Biochemist: The target is the bacterial ribonuclease VapC.

Target sequence: MILLDTNVLSALMRREADPVVVAWLDAQPPESIWTTAITVFEIRFGLEILAKGRKRKALEEAFASALAEDFDGRILAFDQAAADAAATIAARQREAGRTVEIRDVQIAGIAVARKATVTTRNTRHFAGTGITLIDPWAG

Starting minibinder: MKITAIRYREDGENFVVIFILDDDNKLTIYEFEEDDDGKLTLISSSSRTFSQFGHLMFLSQLINVSEELEDDPDVSDIDLDFEEER

Structural biologist: All structures and binding outcomes discussed here are computed, not measured.

Biochemist: What does N64I+F82Y do to the starting design?

Structural biologist: It ranks better and becomes the current lead. On the binder's helix, Ile64 gives up asparagine's hydrogen bond to the backbone of target Arg14, but keeps touching Arg14 and Arg15 and adds Met13. On the fifth strand, Tyr82 reaches target Ala58 and Glu61, where phenylalanine has no lasting contact. Binder Glu70 also gains a salt bridge to target Lys55. Broader packing may explain the gain, though neither edit is tested alone.

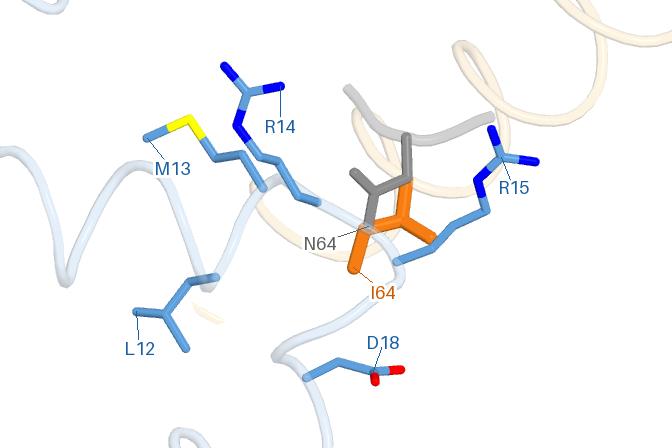
N64I beside target Met13, Arg14 and Arg15, with the old side chain gray, the new one orange and target residues blue. Throughout, dashed lines are the polar contacts of just the one model drawn; only those that persist from model to model count as bonds in the text.

Biochemist: How about F50H+S66G+D79F?

Structural biologist: That variant scores below the current lead. Each edit removes something: packing on target Val22 at binder position 50, a hydrogen bond to target Lys55 at 66, and a salt bridge to target Arg54 at 79. Those two basic residues probably prefer polar or acidic partners, and glycine may also loosen the helix.

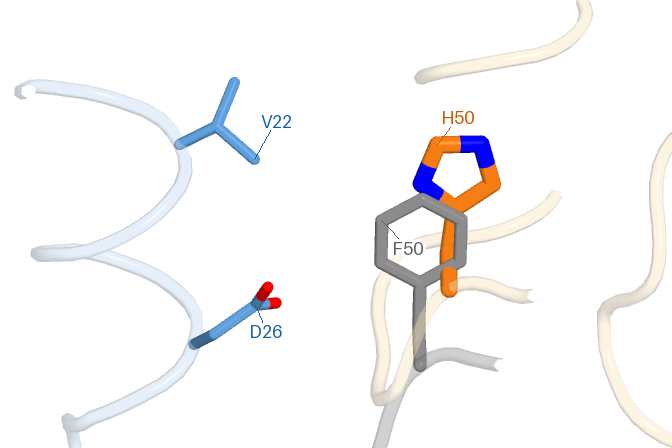
F50H with target Val22 and Asp26.

Biochemist: What happens with F53Y+F58W+E68K?

Structural biologist: It is predicted to be severely damaging. The complex cannot be placed reliably, so only the old contacts offer clues. Binder Phe53 sits among target Leu25, Ile33, Asp70 and Phe71, where an added hydroxyl may be hard to bury. Tryptophan at 58 could crowd target Ala62, and lysine at 68 could repel target Arg15.

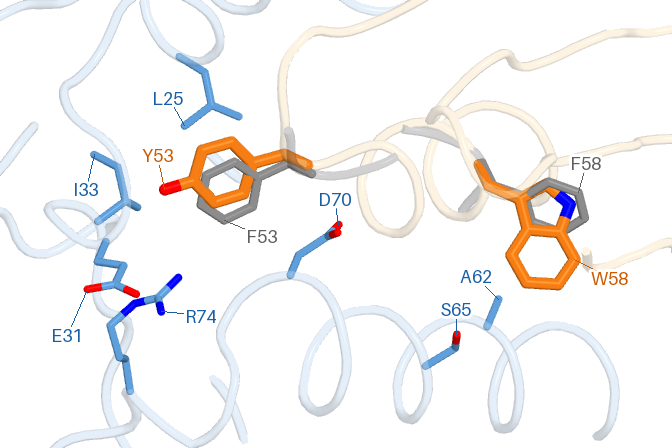
F53Y+F58W with target Leu25, Ile33, Ala62 and Asp70.

Biochemist: And F50Y+Q52L?

Structural biologist: The pair is predicted to be tolerated, ranking about level, so the current lead stays. Binder Tyr50 loses touch with target Val22. In the adjoining loop, Leu52 still rests on target Pro30 but cannot make glutamine's hydrogen bonds to the backbone of Leu25, Asp26 and Gln28. New bonds from binder Gln61 to the backbone of target Arg14 and Arg15 may compensate.

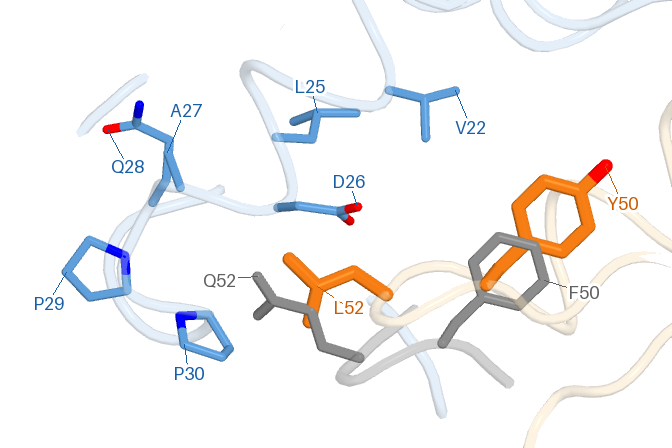
F50Y+Q52L near target Val22, Leu25, Asp26, Gln28 and Pro30.

Biochemist: What about E68W alone?

Structural biologist: It is superior by the score and is carried forward. Both glutamate and tryptophan at this helix position lie against target Arg15, so the contacts alone don't explain the gain. An indole may simply offer arginine a broader surface, with a possible cation–pi interaction.

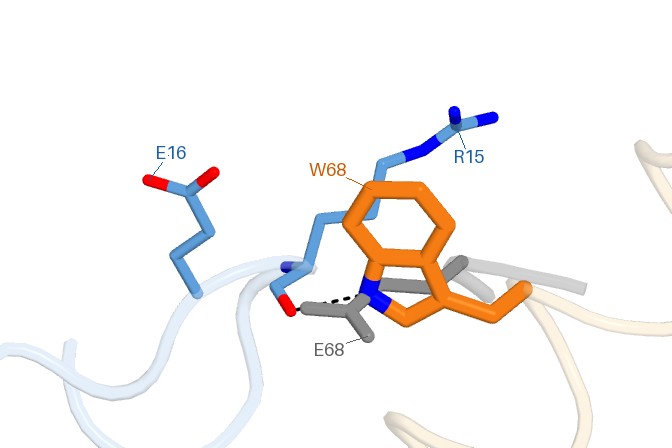
E68W beside target Arg15 and Glu16.

Biochemist: How does S51N+I64S fare?

Structural biologist: It ranks worse. In the binder's loop, Asn51 keeps most of serine's bonding to target Asp26 but loses the bond to that residue's backbone. Binder Ser64 gains a hydrogen bond to the backbone of target Arg15 while giving up isoleucine's contact with Arg14. In this setting the exchanges apparently don't pay.

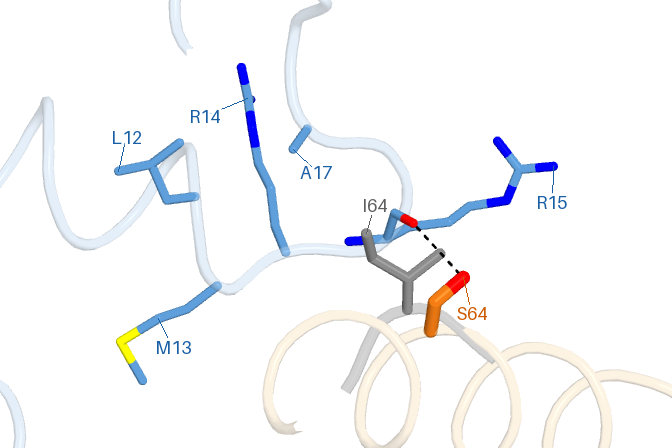
I64S with target Met13, Arg14 and Arg15.

Biochemist: What is the effect of Q61G?

Structural biologist: It scores far below the current lead. Neither residue holds a steady contact with the target here, so the cause is probably indirect. Glycine in mid-helix may destabilize the segment that presents much of the interface. Consistent with that, binder Leu56 loses target Leu12, and binder Gly54 loses its backbone bond to target Asp70.

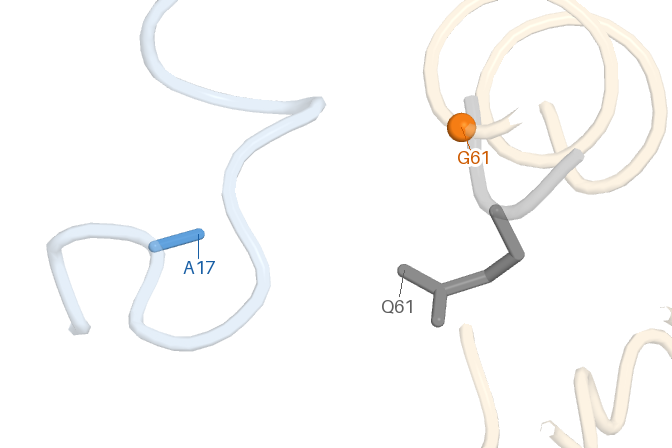
Q61G with target Ala17.

Biochemist: And L59I+L80A?

Structural biologist: This one ranks far worse, with no dependable model of the complex. In the current lead, binder Leu59 nestles against the target's Leu59, Ala62 and Phe63, and binder Leu80 leans on target Lys55. Isoleucine branches closer to the backbone and may fit that patch poorly, while alanine removes packing surface. Either could be responsible.

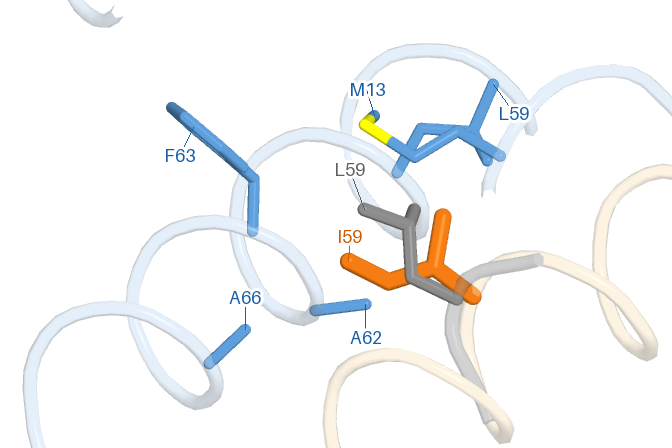
Binder edit L59I among target Met13, Leu59, Ala62 and Phe63.

Biochemist: What comes of F50T+M57D+I63F?

Structural biologist: It is greatly inferior by the score. Binder Met57 covers target Leu12 and Val22, whereas aspartate, a poor match for nonpolar surface, engages neither. Binder Phe63 keeps isoleucine's contact with target Leu59 but loses Met13, and Thr50 drops contacts that are already marginal. Binder Ser51 also loses its bonds to target Asp26. I suspect the new charge, but it isn't isolated.

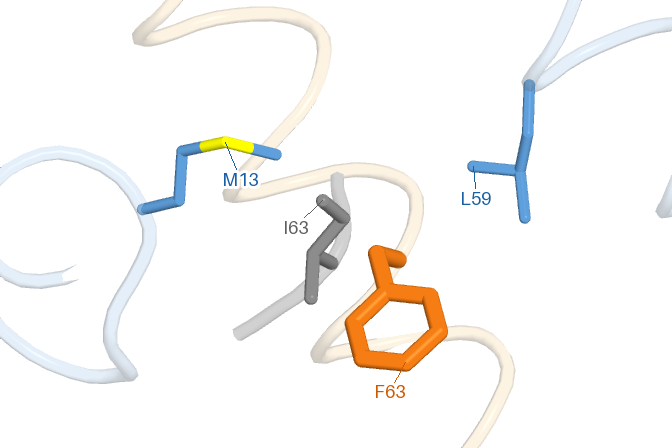
I63F beside target Met13 and Leu59.

Biochemist: How does Q52R+I64Y compare?

Structural biologist: It ranks far worse. Binder Arg52 touches target Pro30 in place of glutamine's bonds to the backbone of Leu25 and Gln28. Binder Tyr64 keeps target Arg15 but loses Arg14, and binder Trp68 comes off Arg15. Since the Leu52 variant tolerates losing those bonds, bulk or charge at the edited positions seems the likelier problem.

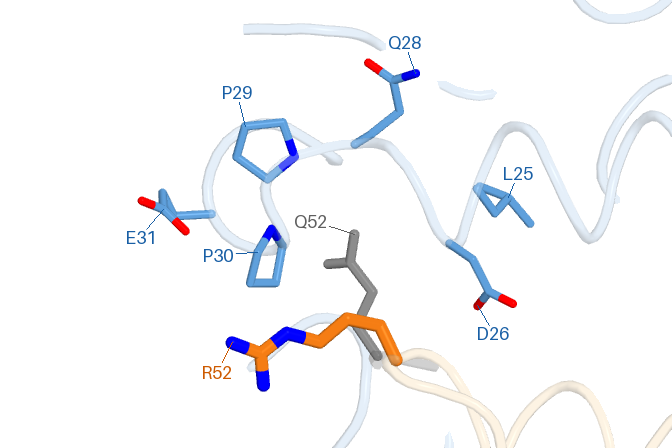
Q52R with target Leu25, Gln28 and Pro30.

Biochemist: And Q52Y+L62F?

Structural biologist: That pair is predicted to be strongly damaging. Binder Tyr52 trades the same hydrogen bonds for packing against target Asp26 and Pro30, and its neighbor Ser51 loses a bond to Asp26. On the helix, Phe62 adds target Ala58 to leucine's contact with target Leu59. The rings touch more of the target, but they may force a poorer overall fit.

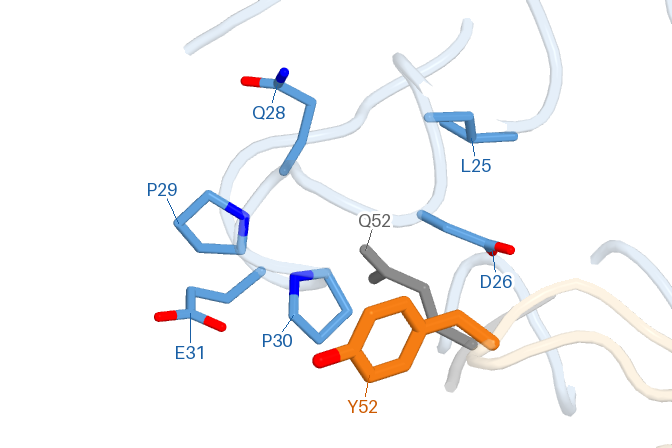
Q52Y with target Leu25, Asp26, Gln28 and Pro30.

Biochemist: What does H55N+E67A+L80Y give?

Structural biologist: It scores above the current lead and replaces it. Binder Asn55 preserves histidine's contacts and adds side-chain hydrogen bonds to target Glu69 and Asp70, an acidic pair well suited to an amide donor. Binder Tyr80 keeps target Lys55 and now also engages Arg54, by packing and through its own backbone. Ala67 just grazes target Arg15, where glutamate has no steady partner. The three edits share the credit.

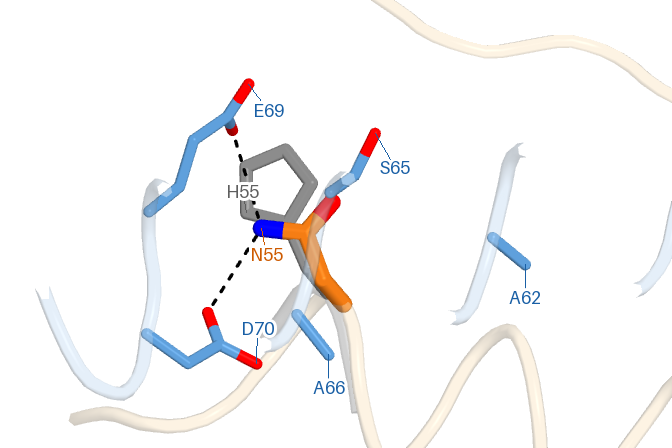
H55N with target Ser65, Ala66, Glu69 and Asp70.

Biochemist: What about L56I+E70P+R86Y?

Structural biologist: It scores far lower, and the predicted arrangement is too uncertain to read. In the current lead, binder Leu56 touches target Leu9 and Leu12, and binder Glu70 pairs with target Lys55. Proline removes that charge and may distort the helix, while isoleucine may fit less well. Binder Arg86 has no steady contact to lose.

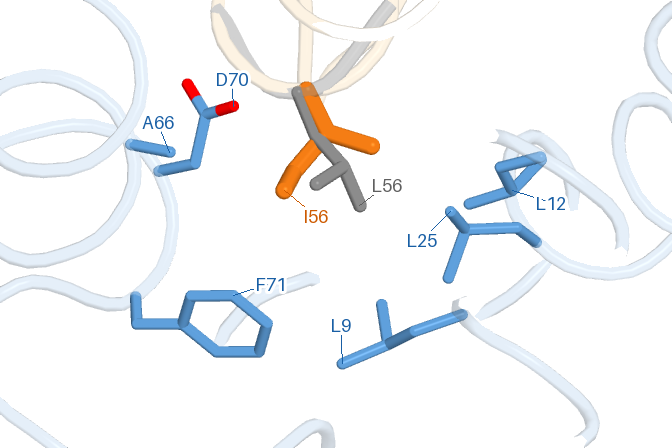
L56I among target Leu9, Leu12, Ala66 and Asp70.

Biochemist: How does S51A+Y80F do?

Structural biologist: It is predicted to be advantageous, and both edits are kept. Binder Ala51 sheds serine's side-chain bonds but still holds target Asp26 through its backbone and by packing. Binder Phe80 loses the backbone bond to target Arg54 yet lies across Arg54, Lys55 and now Ala58. Neither hydroxyl appears essential, and nonpolar packing may make up the difference.

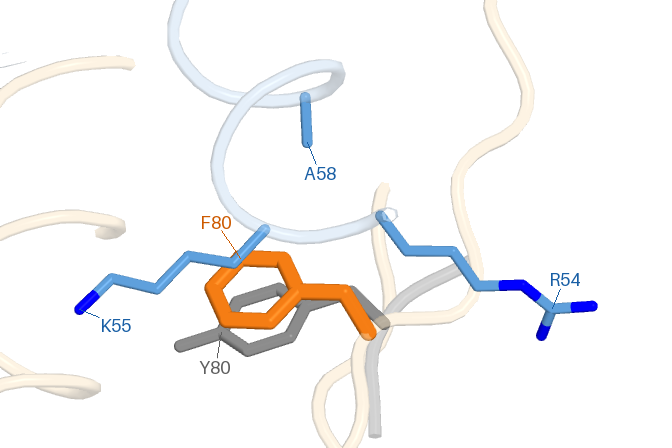
Y80F against target Arg54, Lys55 and Ala58.

Biochemist: And A51N+Q52G+I64S?

Structural biologist: It ranks better and becomes the current lead. Binder Gly52 gives up glutamine's hydrogen bonds, while Asn51 now bonds to the backbone of target Asp26 and Gln28 and reaches Pro30. Ser64 swaps isoleucine's packing for a bond to the backbone of target Arg15, and binder Arg48 gains a salt bridge to target Asp26. Asn51 and Ser64 rank worse together in the earlier variant, so glycine may give asparagine the room it needs, though other positions differ too.

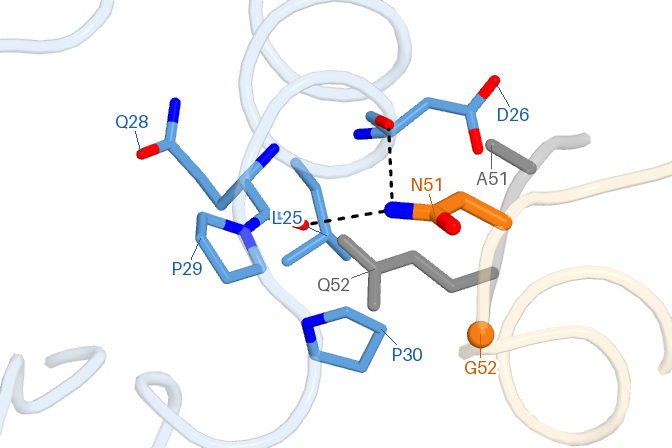
A51N+Q52G beside target Asp26, Gln28 and Pro30.

Biochemist: What does E70N do?

Structural biologist: It is far inferior by the score. Binder Glu70 forms a salt bridge with target Lys55, which neutral asparagine hardly reaches. Binder Ser66 loses its hydrogen bond to that lysine as well. As a lone edit, this is good evidence that the predictions favor a negative charge here.

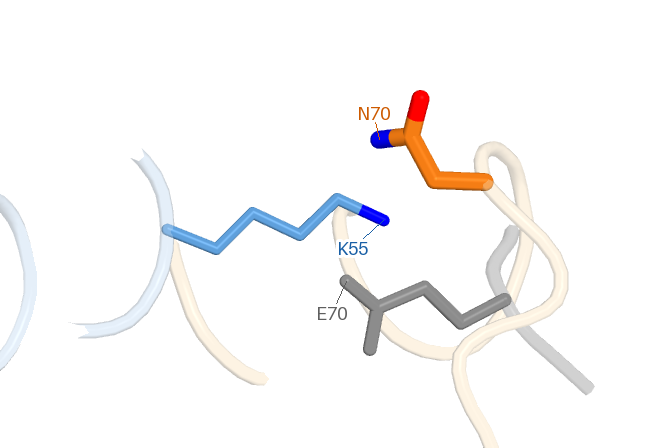
E70N near target Lys55, with the old binder laid onto the new pose.

Biochemist: How about F53N+D79W+Y82N?

Structural biologist: The variant ranks far worse. Of phenylalanine's broad, mostly nonpolar pocket, binder Asn53 retains only target Leu25. Trp79 forfeits the salt bridge to target Arg54, and Asn82 loses tyrosine's contacts with target Lys57, Ala58 and Glu61. Any of these losses could contribute.

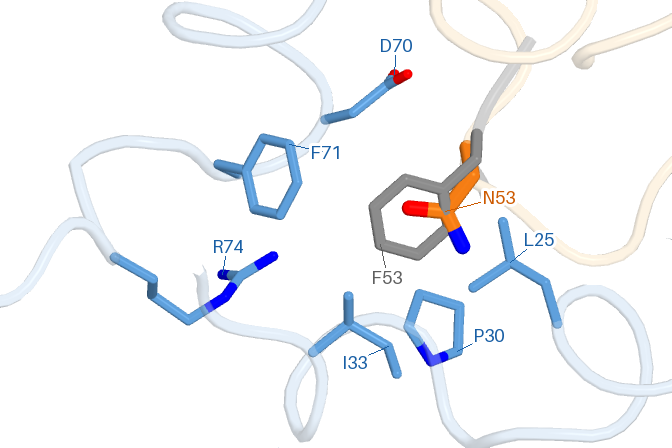
F53N among target Leu25, Pro30, Ile33, Asp70 and Phe71.

Biochemist: And E33A?

Structural biologist: It scores about the same, so the current lead stays. Position 33 lies on the binder's third strand, where neither glutamate nor alanine steadily touches the target, which probably explains the indifference.

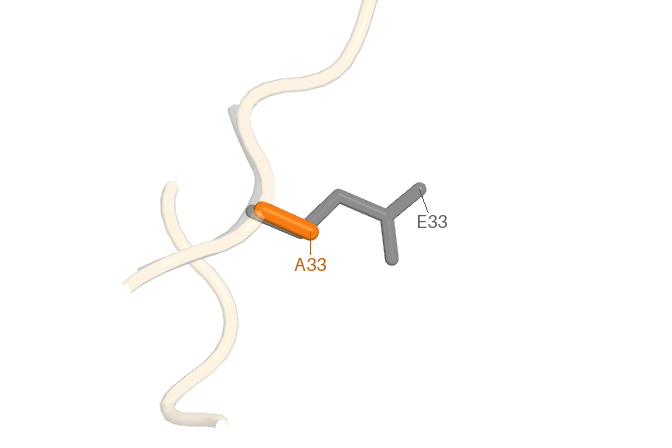
E33A, with no target residue close enough to be drawn.

Biochemist: Which design is best overall?

Structural biologist: The current lead, which ranks far better than the start and has a confidently predicted interface. It carries S51N+Q52G+H55N+N64S+E67A+E68W+L80F+F82Y.

Final sequence: MKITAIRYREDGENFVVIFILDDDNKLTIYEFEEDDDGKLTLISSSSRTFNGFGNLMFLSQLISVSAWLEDDPDVSDIDFDYEEER

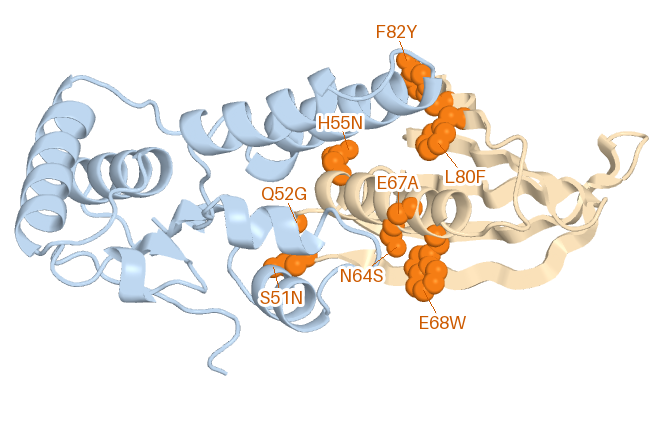
The whole final complex, with the target pale blue, the binder pale orange and side chains that differ from the start as orange spheres.

Biochemist: So what does this target want from a binder?

Structural biologist: The predictions favor a nonpolar center. Binder Phe53 fills the pocket around target Leu25, Ile33 and Phe71, while binder Leu56, Met57, Leu59 and Ile63 cover the surface running from target Leu9, Leu12 and Val22 to Met13, Leu59 and Phe63.

Around it, they favor matched charges and hydrogen bonds: binder Glu70 and Asp79 facing target Lys55 and Arg54, an amide at 55 for target Glu69 and Asp70, and a compact Asn51–Gly52 binder loop against target Asp26. Aromatic side chains suit the edges, with tryptophan at 68 on target Arg15, and rings at 80 and 82 along the target helix from Arg54 to Glu61.

They disfavor glycine at binder position 61 and losing the acid at 70. With less certainty, because those edits come in combinations, they also argue against proline in the helix, polar residues at 53 or 57, isoleucine at 56 or 59, and large side chains at 52.